# Fitting a minibinder to an SH3b domain

A tyrosine, set between a proline and a glycine in a loop, is the landmark of this site on an SH3b domain-containing protein. No binding was measured; all structures and outcomes here were computed by a predictive model.

Target: MSTERVEEVGRAGGTGDGGGAAPAATAEALRYYSVAPGVRLNVRSGPGTGYSVVRLLPEGARIQIYCQTPGTSVSGPYGTSNIWDNIGDGEYVSDAYVQTGSDGYVRPRCA

Starting minibinder: NPPVEGGSVEAAVKLMRISRRDFLELSPNRQRSMIRWAREQYRRFLRESRSGRRKERVRRELLRGAERLARFPGRSAAALAEARAFIRELRQ

In silico complex, binder last:
Amino acid sequence: MSTERVEEVGRAGGTGDGGGAAPAATAEALRYYSVAPGVRLNVRSGPGTGYSVVRLLPEGARIQIYCQTPGTSVSGPYGTSNIWDNIGDGEYVSDAYVQTGSDGYVRPRCA
Amino acid sequence: NPPVEGGSVEAAVKLMRISRRDFLELSPNRQRSMIRWAREQYRRFLRESRSGRRKERVRRELLRGAERLARFPGRSAAALAEARAFIRELRQ
Repeated sequence: MSTERVEEVGRAGGTGDGGGAAPAATAEALRYYSVAPGVRLNVRSGPGTGYSVVRLLPEGARIQIYCQTPGTSVSGPYGTSNIWDNIGDGEYVSDAYVQTGSDGYVRPRCA
Repeated sequence: NPPVEGGSVEAAVKLMRISRRDFLELSPNRQRSMIRWAREQYRRFLRESRSGRRKERVRRELLRGAERLARFPGRSAAALAEARAFIRELRQ
């Protein structure tokens, strides 16, 4: 597809497209993800089951993921995962309960 | 470690109603794991519940869900195997 633009020579700027800069990092910033149905998910103060629960997400919650970080391994409806999703200042949930469609990271690591 | 969720057979029933589109967006491992998790919730429920009518209703709902997932075009082989195992368990 993009190679046809080479014929126009002026299309050489195709590399400058930014090819769809990561959607999560651009104008749409933060996609919403669903928590597993029928579950009220603990929100913890850090990335692990040893951190205090600071609130509870209601059934059917949708969340935004700001960054992700490894922590305690959790087994949930979407598998076993050590990934924790930062959903607010000092707020983390286990990715094993979040429908991201991926086994891995979908957002940048937390610094 | 307190229950982080209200994980339950009701959650499993709802999860097994997942649309084909949403299910196929899960990786093959997550497709299998989701069904395996639902099986674990069902087994726990059978040990704890004293209601035969409720057990029968849950069994029917889960069976319908598992049979539906097994028929999804494009589901992984691992998910199919897990769904078939669950169907066998539910038909007991």

That tyrosine is the target's Y78. Mutated residues always belong to the binder, and their contact partners to the target. Each variant was built on the best design so far, the working design, and compared with it.

## N1E, S33T, W37V

N1, in the binder's opening loop, rested on target T49. In helix 3, S33 grazed P77, Y78 and G79, while W37 covered G76 and P77. Predicted affinity was compromised. No reliable pose emerged, perhaps partly because valine lacks tryptophan's broad face.

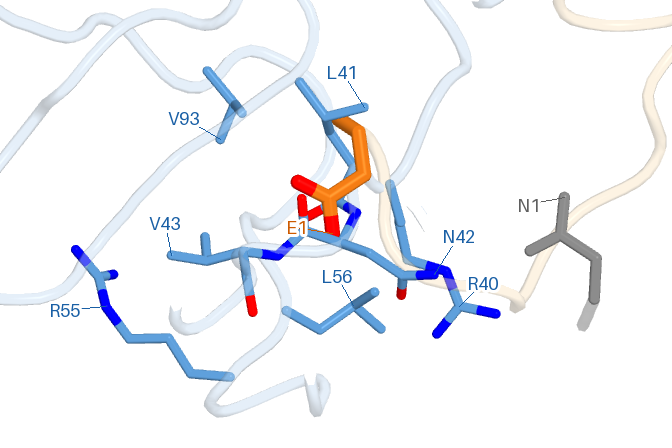
N1E overlaid on the earlier pose near target R40 and N42, with the old side chain gray, the new orange and target residues blue. The close-ups each come from a single predicted structure, whose polar contacts are dashed; the discussion ignores those that don't recur across predictions.

## E5D, G6P, S19N

Among these loop residues, E5 brushed target V39 and R40, G6 brushed G38 and R40, and S19 had no lasting partner. Modelled binding was essentially unaffected. D5 formed a salt bridge with R40, while the loop traded a backbone hydrogen bond to target N42 for one to R44.

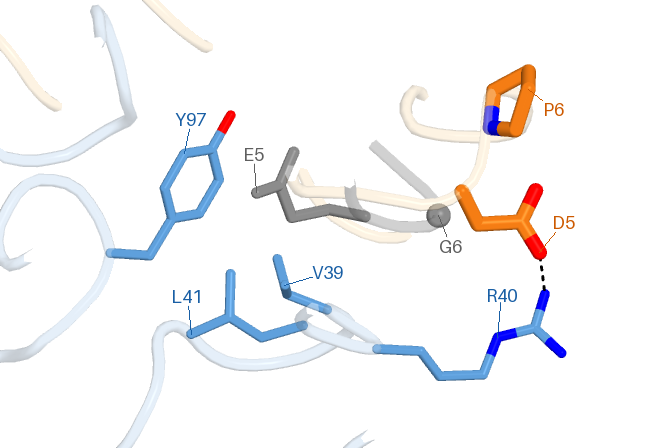
E5D and G6P near target V39 and R40.

## G6A, L15R, R30E

G6 skimmed the target, and L15, in helix 1, lay against P37. R30, in helix 3, contacted Y78 and S102 and paired with the acidic D95 and D103. The predicted hold loosened sharply. With no trustworthy pose, the cause stayed uncertain, though the charge changes together may have been too disruptive.

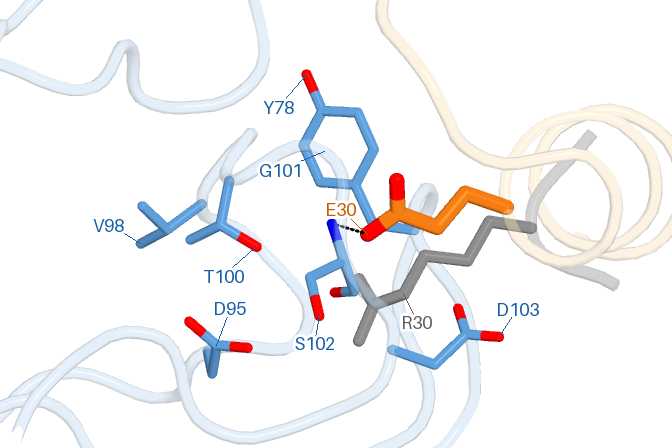
R30E near target Y78, D95 and D103.

## A11F, N29Y, R30F

A11, in helix 1, sat against target G38, N29 grazed D103, and R30 held its salt bridges. The computed effect was a large reduction in binding. The binder could not be placed reliably, possibly because the added rings crowded the interface.

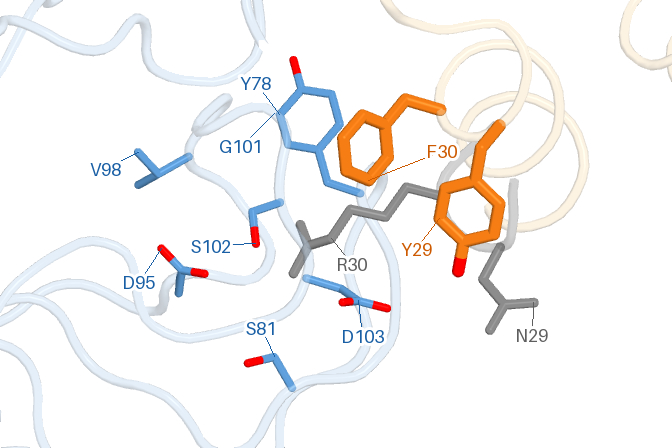
R30F and N29Y near target Y78 and D103.

## I18V, D22E, R53A

Loop residue I18 and helix 2's D22 just reached target Q99; R53, in helix 4, had no stable contact. Predicted affinity improved greatly, and this became the working design. None of the new side chains steadily touched the target, so their contacts do not explain the gain.

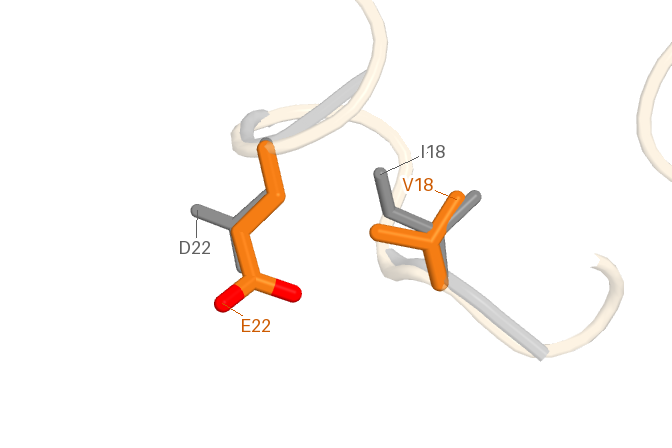
D22E and I18V, with the old binder overlaid on the new pose and no target residue close enough to draw.

## V4P, E5D, L15F

V4 lay on target T49, its backbone hydrogen-bonded to N42 and R44. E5 now engaged N42, R44, V74 and Y97, and L15 touched P37 and P77. Modelled binding was greatly diminished. P4 lost contact, plausibly because proline restricts the backbone and lacks an amide hydrogen. The shorter D5 kept only N42 and R44, while F15 added A36 and Y78.

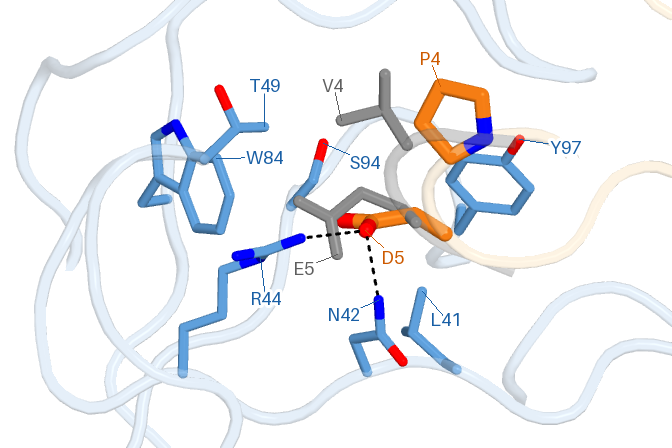
E5D and V4P near target N42, R44 and T49.

## L15F, E22R, S33N

L15 lay against both target prolines, E22 had no steady partner, and S33 skimmed P77 and G79. The predicted grip slackened markedly. Yet F15 added A36 and N33 settled on G79: more contact need not mean a better fit.

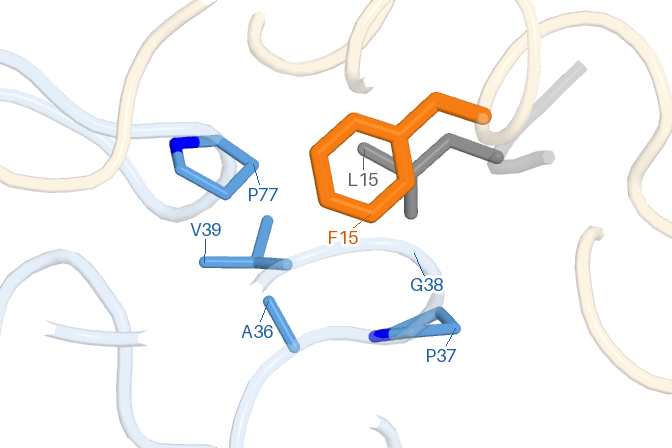
L15F near target A36, P37 and P77.

## K14Y, R30Y, W37H

K14, in helix 1, paired with target E59, R30 paired with D103, and W37 covered G76, P77 and Y97. Against the working design, computed binding fell steeply. Y30 and H37 found backbone hydrogen bonds at G101 and G76 respectively, but both salt bridges vanished, which may have contributed.

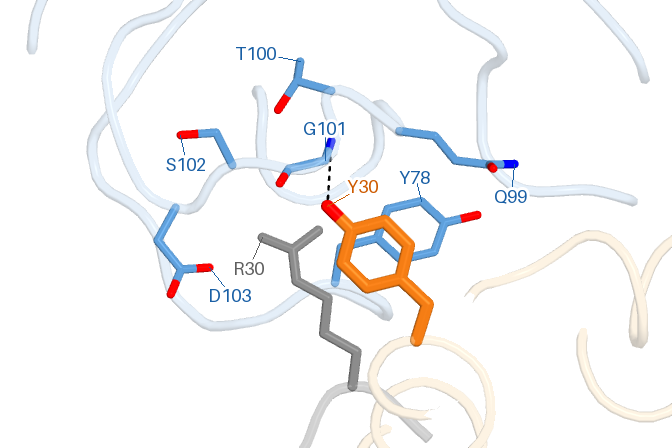
R30Y near target Y78, G101 and D103.

## E5A, K14G, L15S

E5 and K14 formed salt bridges with target R44 and E59, and L15 touched the prolines. Expected affinity declined. A5 shifted to R40 and L56, while G14 and S15 only grazed P37 and G38. The smaller residues probably gave up useful charge pairing and packing.

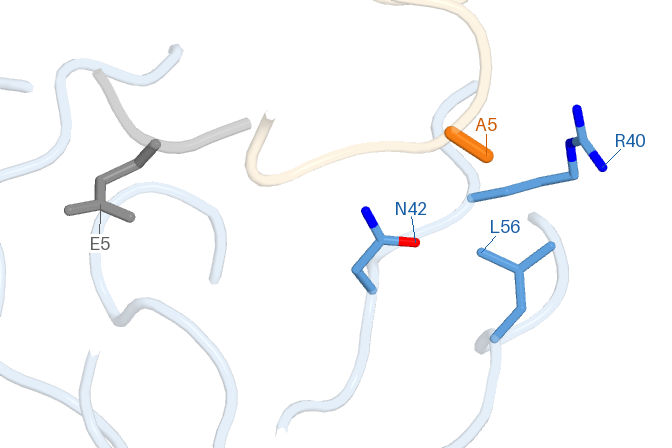
E5A near target R40, N42 and L56, with the old binder overlaid on the new pose.

## G7W, L26Y, S33H

In the binder's loops, G7 brushed target Y97 and L26 leaned on Y78; S33 skimmed P77 and G79. Modelled binding was diminished. H33 hydrogen-bonded to the backbone of G76 and G79, but Y26 scarcely reached Y78 and binder M34 lost its backbone bond to P77, apparently a poor exchange.

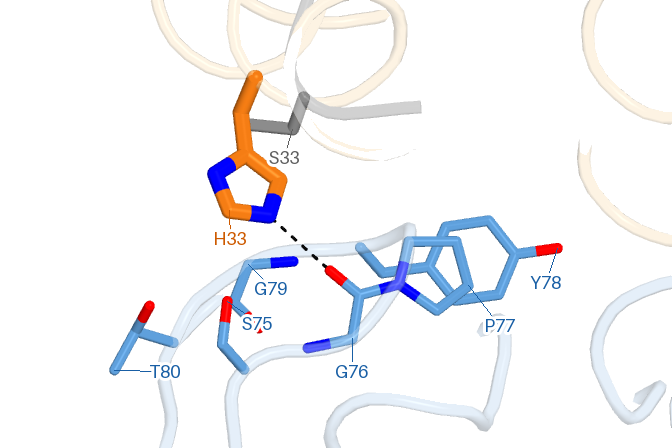
S33H near target G76 and G79.

## L15A, R30E, M34Q

L15 touched the prolines, R30 engaged target Y78, S102 and D103, and M34, in helix 3, bonded backbone to backbone with P77. The predicted hold hardly changed. A15 merely brushed P37 and E30 kept only Y78, but Q34 added packing on P37 and a hydrogen bond to Y78, perhaps compensating. In this company, neither L15 nor R30 was indispensable.

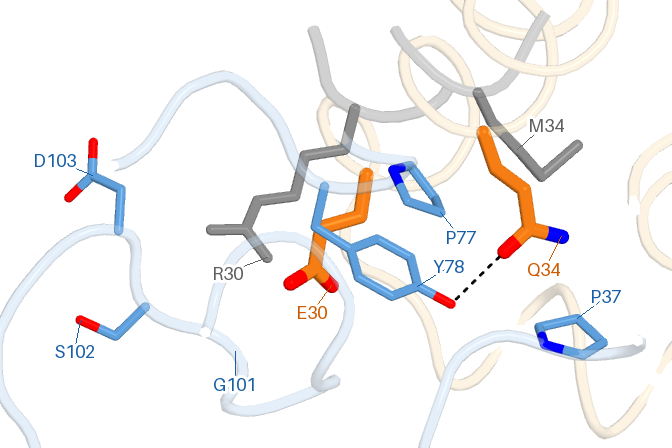
R30E and M34Q near target P37, P77 and Y78.

## G6M, R30S, W37I

G6 skirted target V39, R40 and Y97, R30 paired with D103, and W37 covered G76, P77 and Y97. The computed result was a large loss of binding. No dependable pose remained to explain it, though removing the tryptophan ring is one candidate.

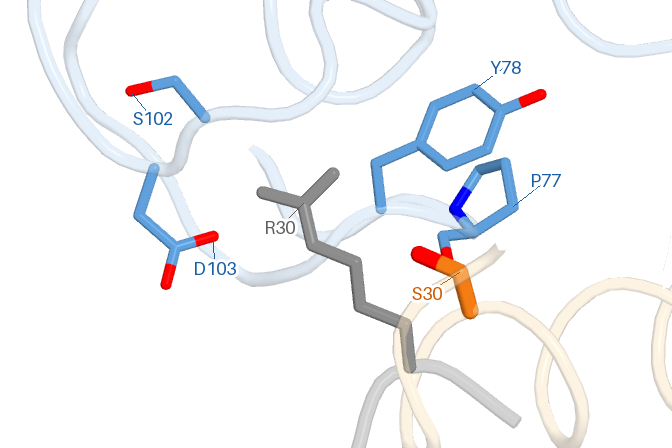
R30S near target Y78, S102 and D103.

## G6E, G7D, W37S

Both glycines lightly touched target Y97, which W37 contacted along with G76 and P77. Predicted affinity was badly compromised. S37 retained only P77, and E6 paired with R40 but approached the like-charged E59. Lost packing and repulsion may both have mattered.

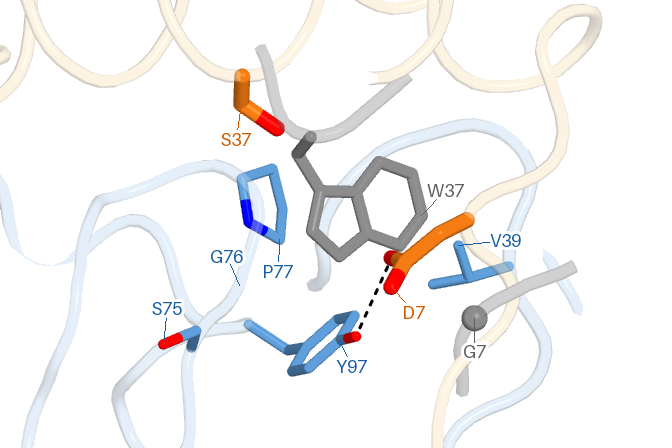
W37S and G7D near target G76, P77 and Y97.

## V4K, A11I, R30Y

V4 contacted target N42, R44 and T49, A11 sat on G38, and R30 paired with D103. Modelled binding was much weaker. No credible pose was found, although a branched side chain may fit poorly against G38.

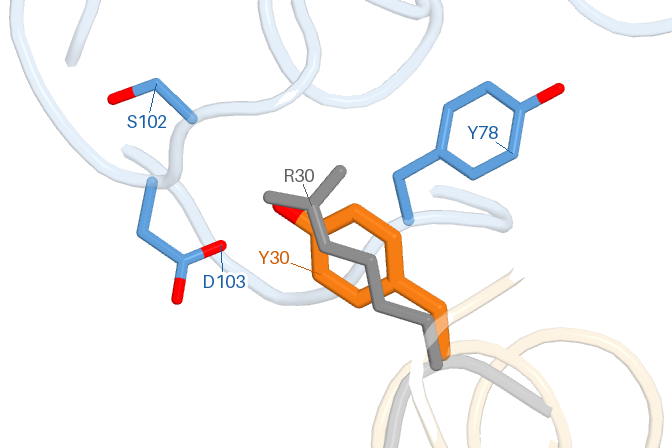
R30Y overlaid on the earlier pose near target Y78, S102 and D103.

## V4Y, G6L, M34I

V4 made backbone bonds to target N42 and R44, as M34 did to P77, while G6 touched only lightly. The expected grip stayed about the same. Y4 lost those bonds and L6 remained peripheral, but I34 kept its bond and packed against P77 and Y78, possibly offsetting the loss.

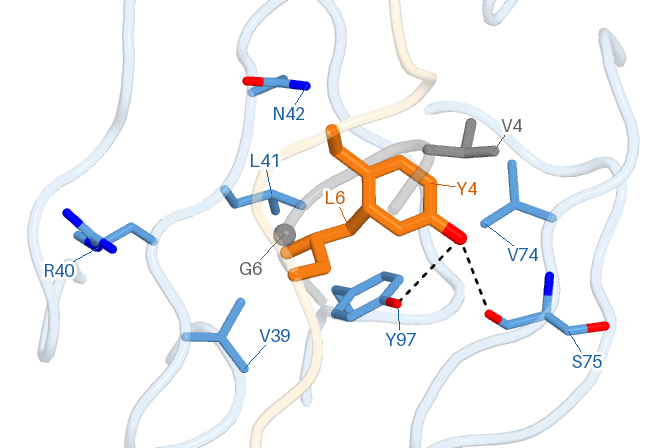
V4Y and G6L near target R40, N42 and Y97.

## G6Q, A11H, L15F

G6 skirted target V39, R40 and Y97, A11 met G38, and L15 met the prolines. The effect on computed binding was a steep reduction. Q6 grazed Y97, H11 moved to V39, and F15 spread onto A36 and V39. Every variant containing L15F fared much worse, suggesting too much bulk, though it was never tested alone.

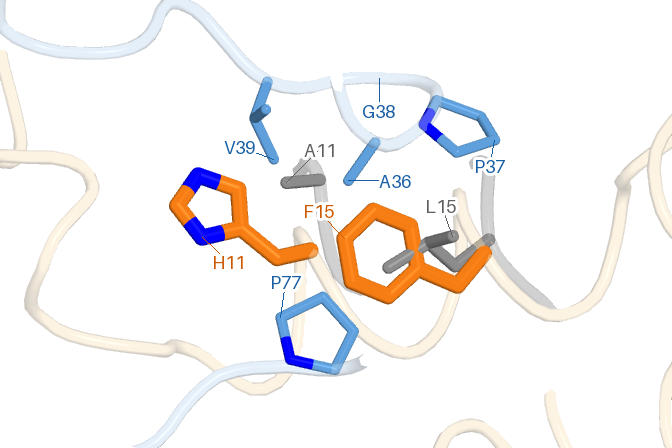
L15F and A11H near target P37, G38 and V39.

## E22D, L26M, S33A

E22 lacked a steady partner, L26 leaned on target Y78, and S33 skimmed P77 and G79. Predicted affinity rose greatly, making this the working design. D22 brushed Q99, M26 spanned Y78 and Q99, and both A33 and binder L15 reached Y78. Binder G6 gained a backbone bond to Y97, while R30 lost its D103 salt bridge. Nonpolar enclosure of Y78 plausibly helped, but no single mutation can be credited.

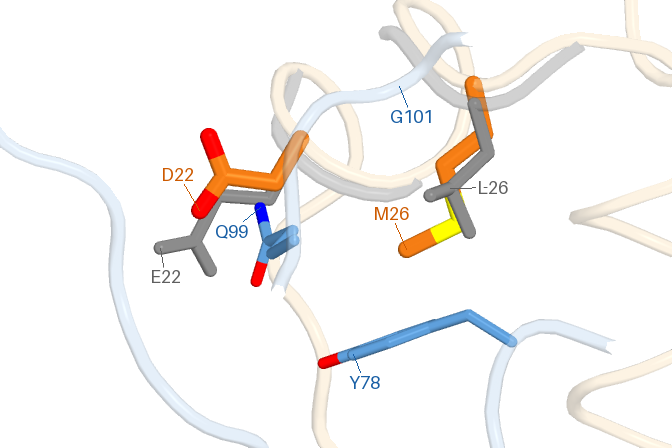
L26M and E22D near target Y78 and Q99, with the old binder overlaid on the new pose.

## D22G, G65A, A85R

D22 brushed target Q99; G65 and A85, in helices 4 and 5, had no lasting contacts. Modelled binding was essentially unaffected, and the mutations were not kept. G22 made a backbone hydrogen bond to Q99, while A65 and R85 stayed off the interface.

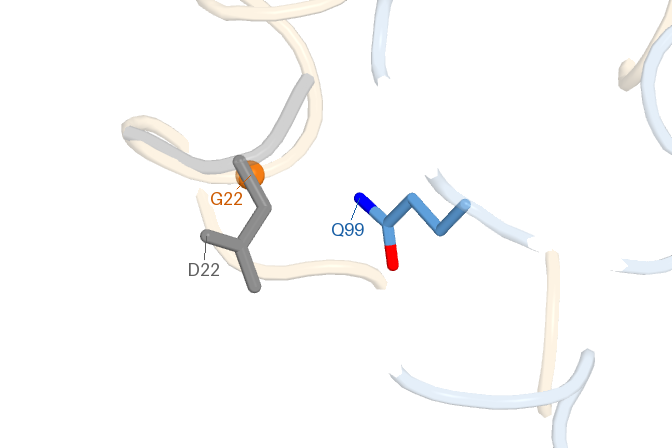
D22G beside target Q99.

## The final design and what the target wants

The best design carried I18V, L26M, S33A and R53A, with position 22 back at aspartate. It was predicted to bind far better than the start, with a confidently modelled interface.

Final sequence: NPPVEGGSVEAAVKLMRVSRRDFLEMSPNRQRAMIRWAREQYRRFLRESRSGARKERVRRELLRGAERLARFPGRSAAALAEARAFIRELRQ

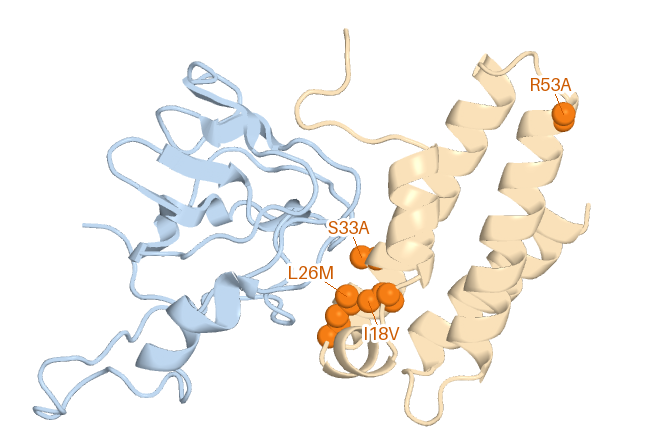
The final complex, with the target pale blue, the binder pale orange and side chains differing from the start as orange spheres.

The predictions favor surrounding target Y78 with nonpolar side chains: leucine at binder position 15, methionine at 26 and alanine at 33. Alongside, they favor a broad tryptophan at 37 over target G76 and P77, and a backbone hydrogen bond to P77 from position 34, which glutamine and isoleucine also supplied.

Polar contacts completed the modelled interface. Acidic E5 met target R44, basic K14 met target E59, and the backbone at binder positions 4 and 6 bonded to N42 and Y97. Binder R30 paired with target D95 amid a hydrogen-bond network, although an earlier combination tolerated its replacement.

The predictions argue against bulky residues at binder position 11, phenylalanine at 15 and smaller residues at 37, with the caution that each was tested only alongside other mutations.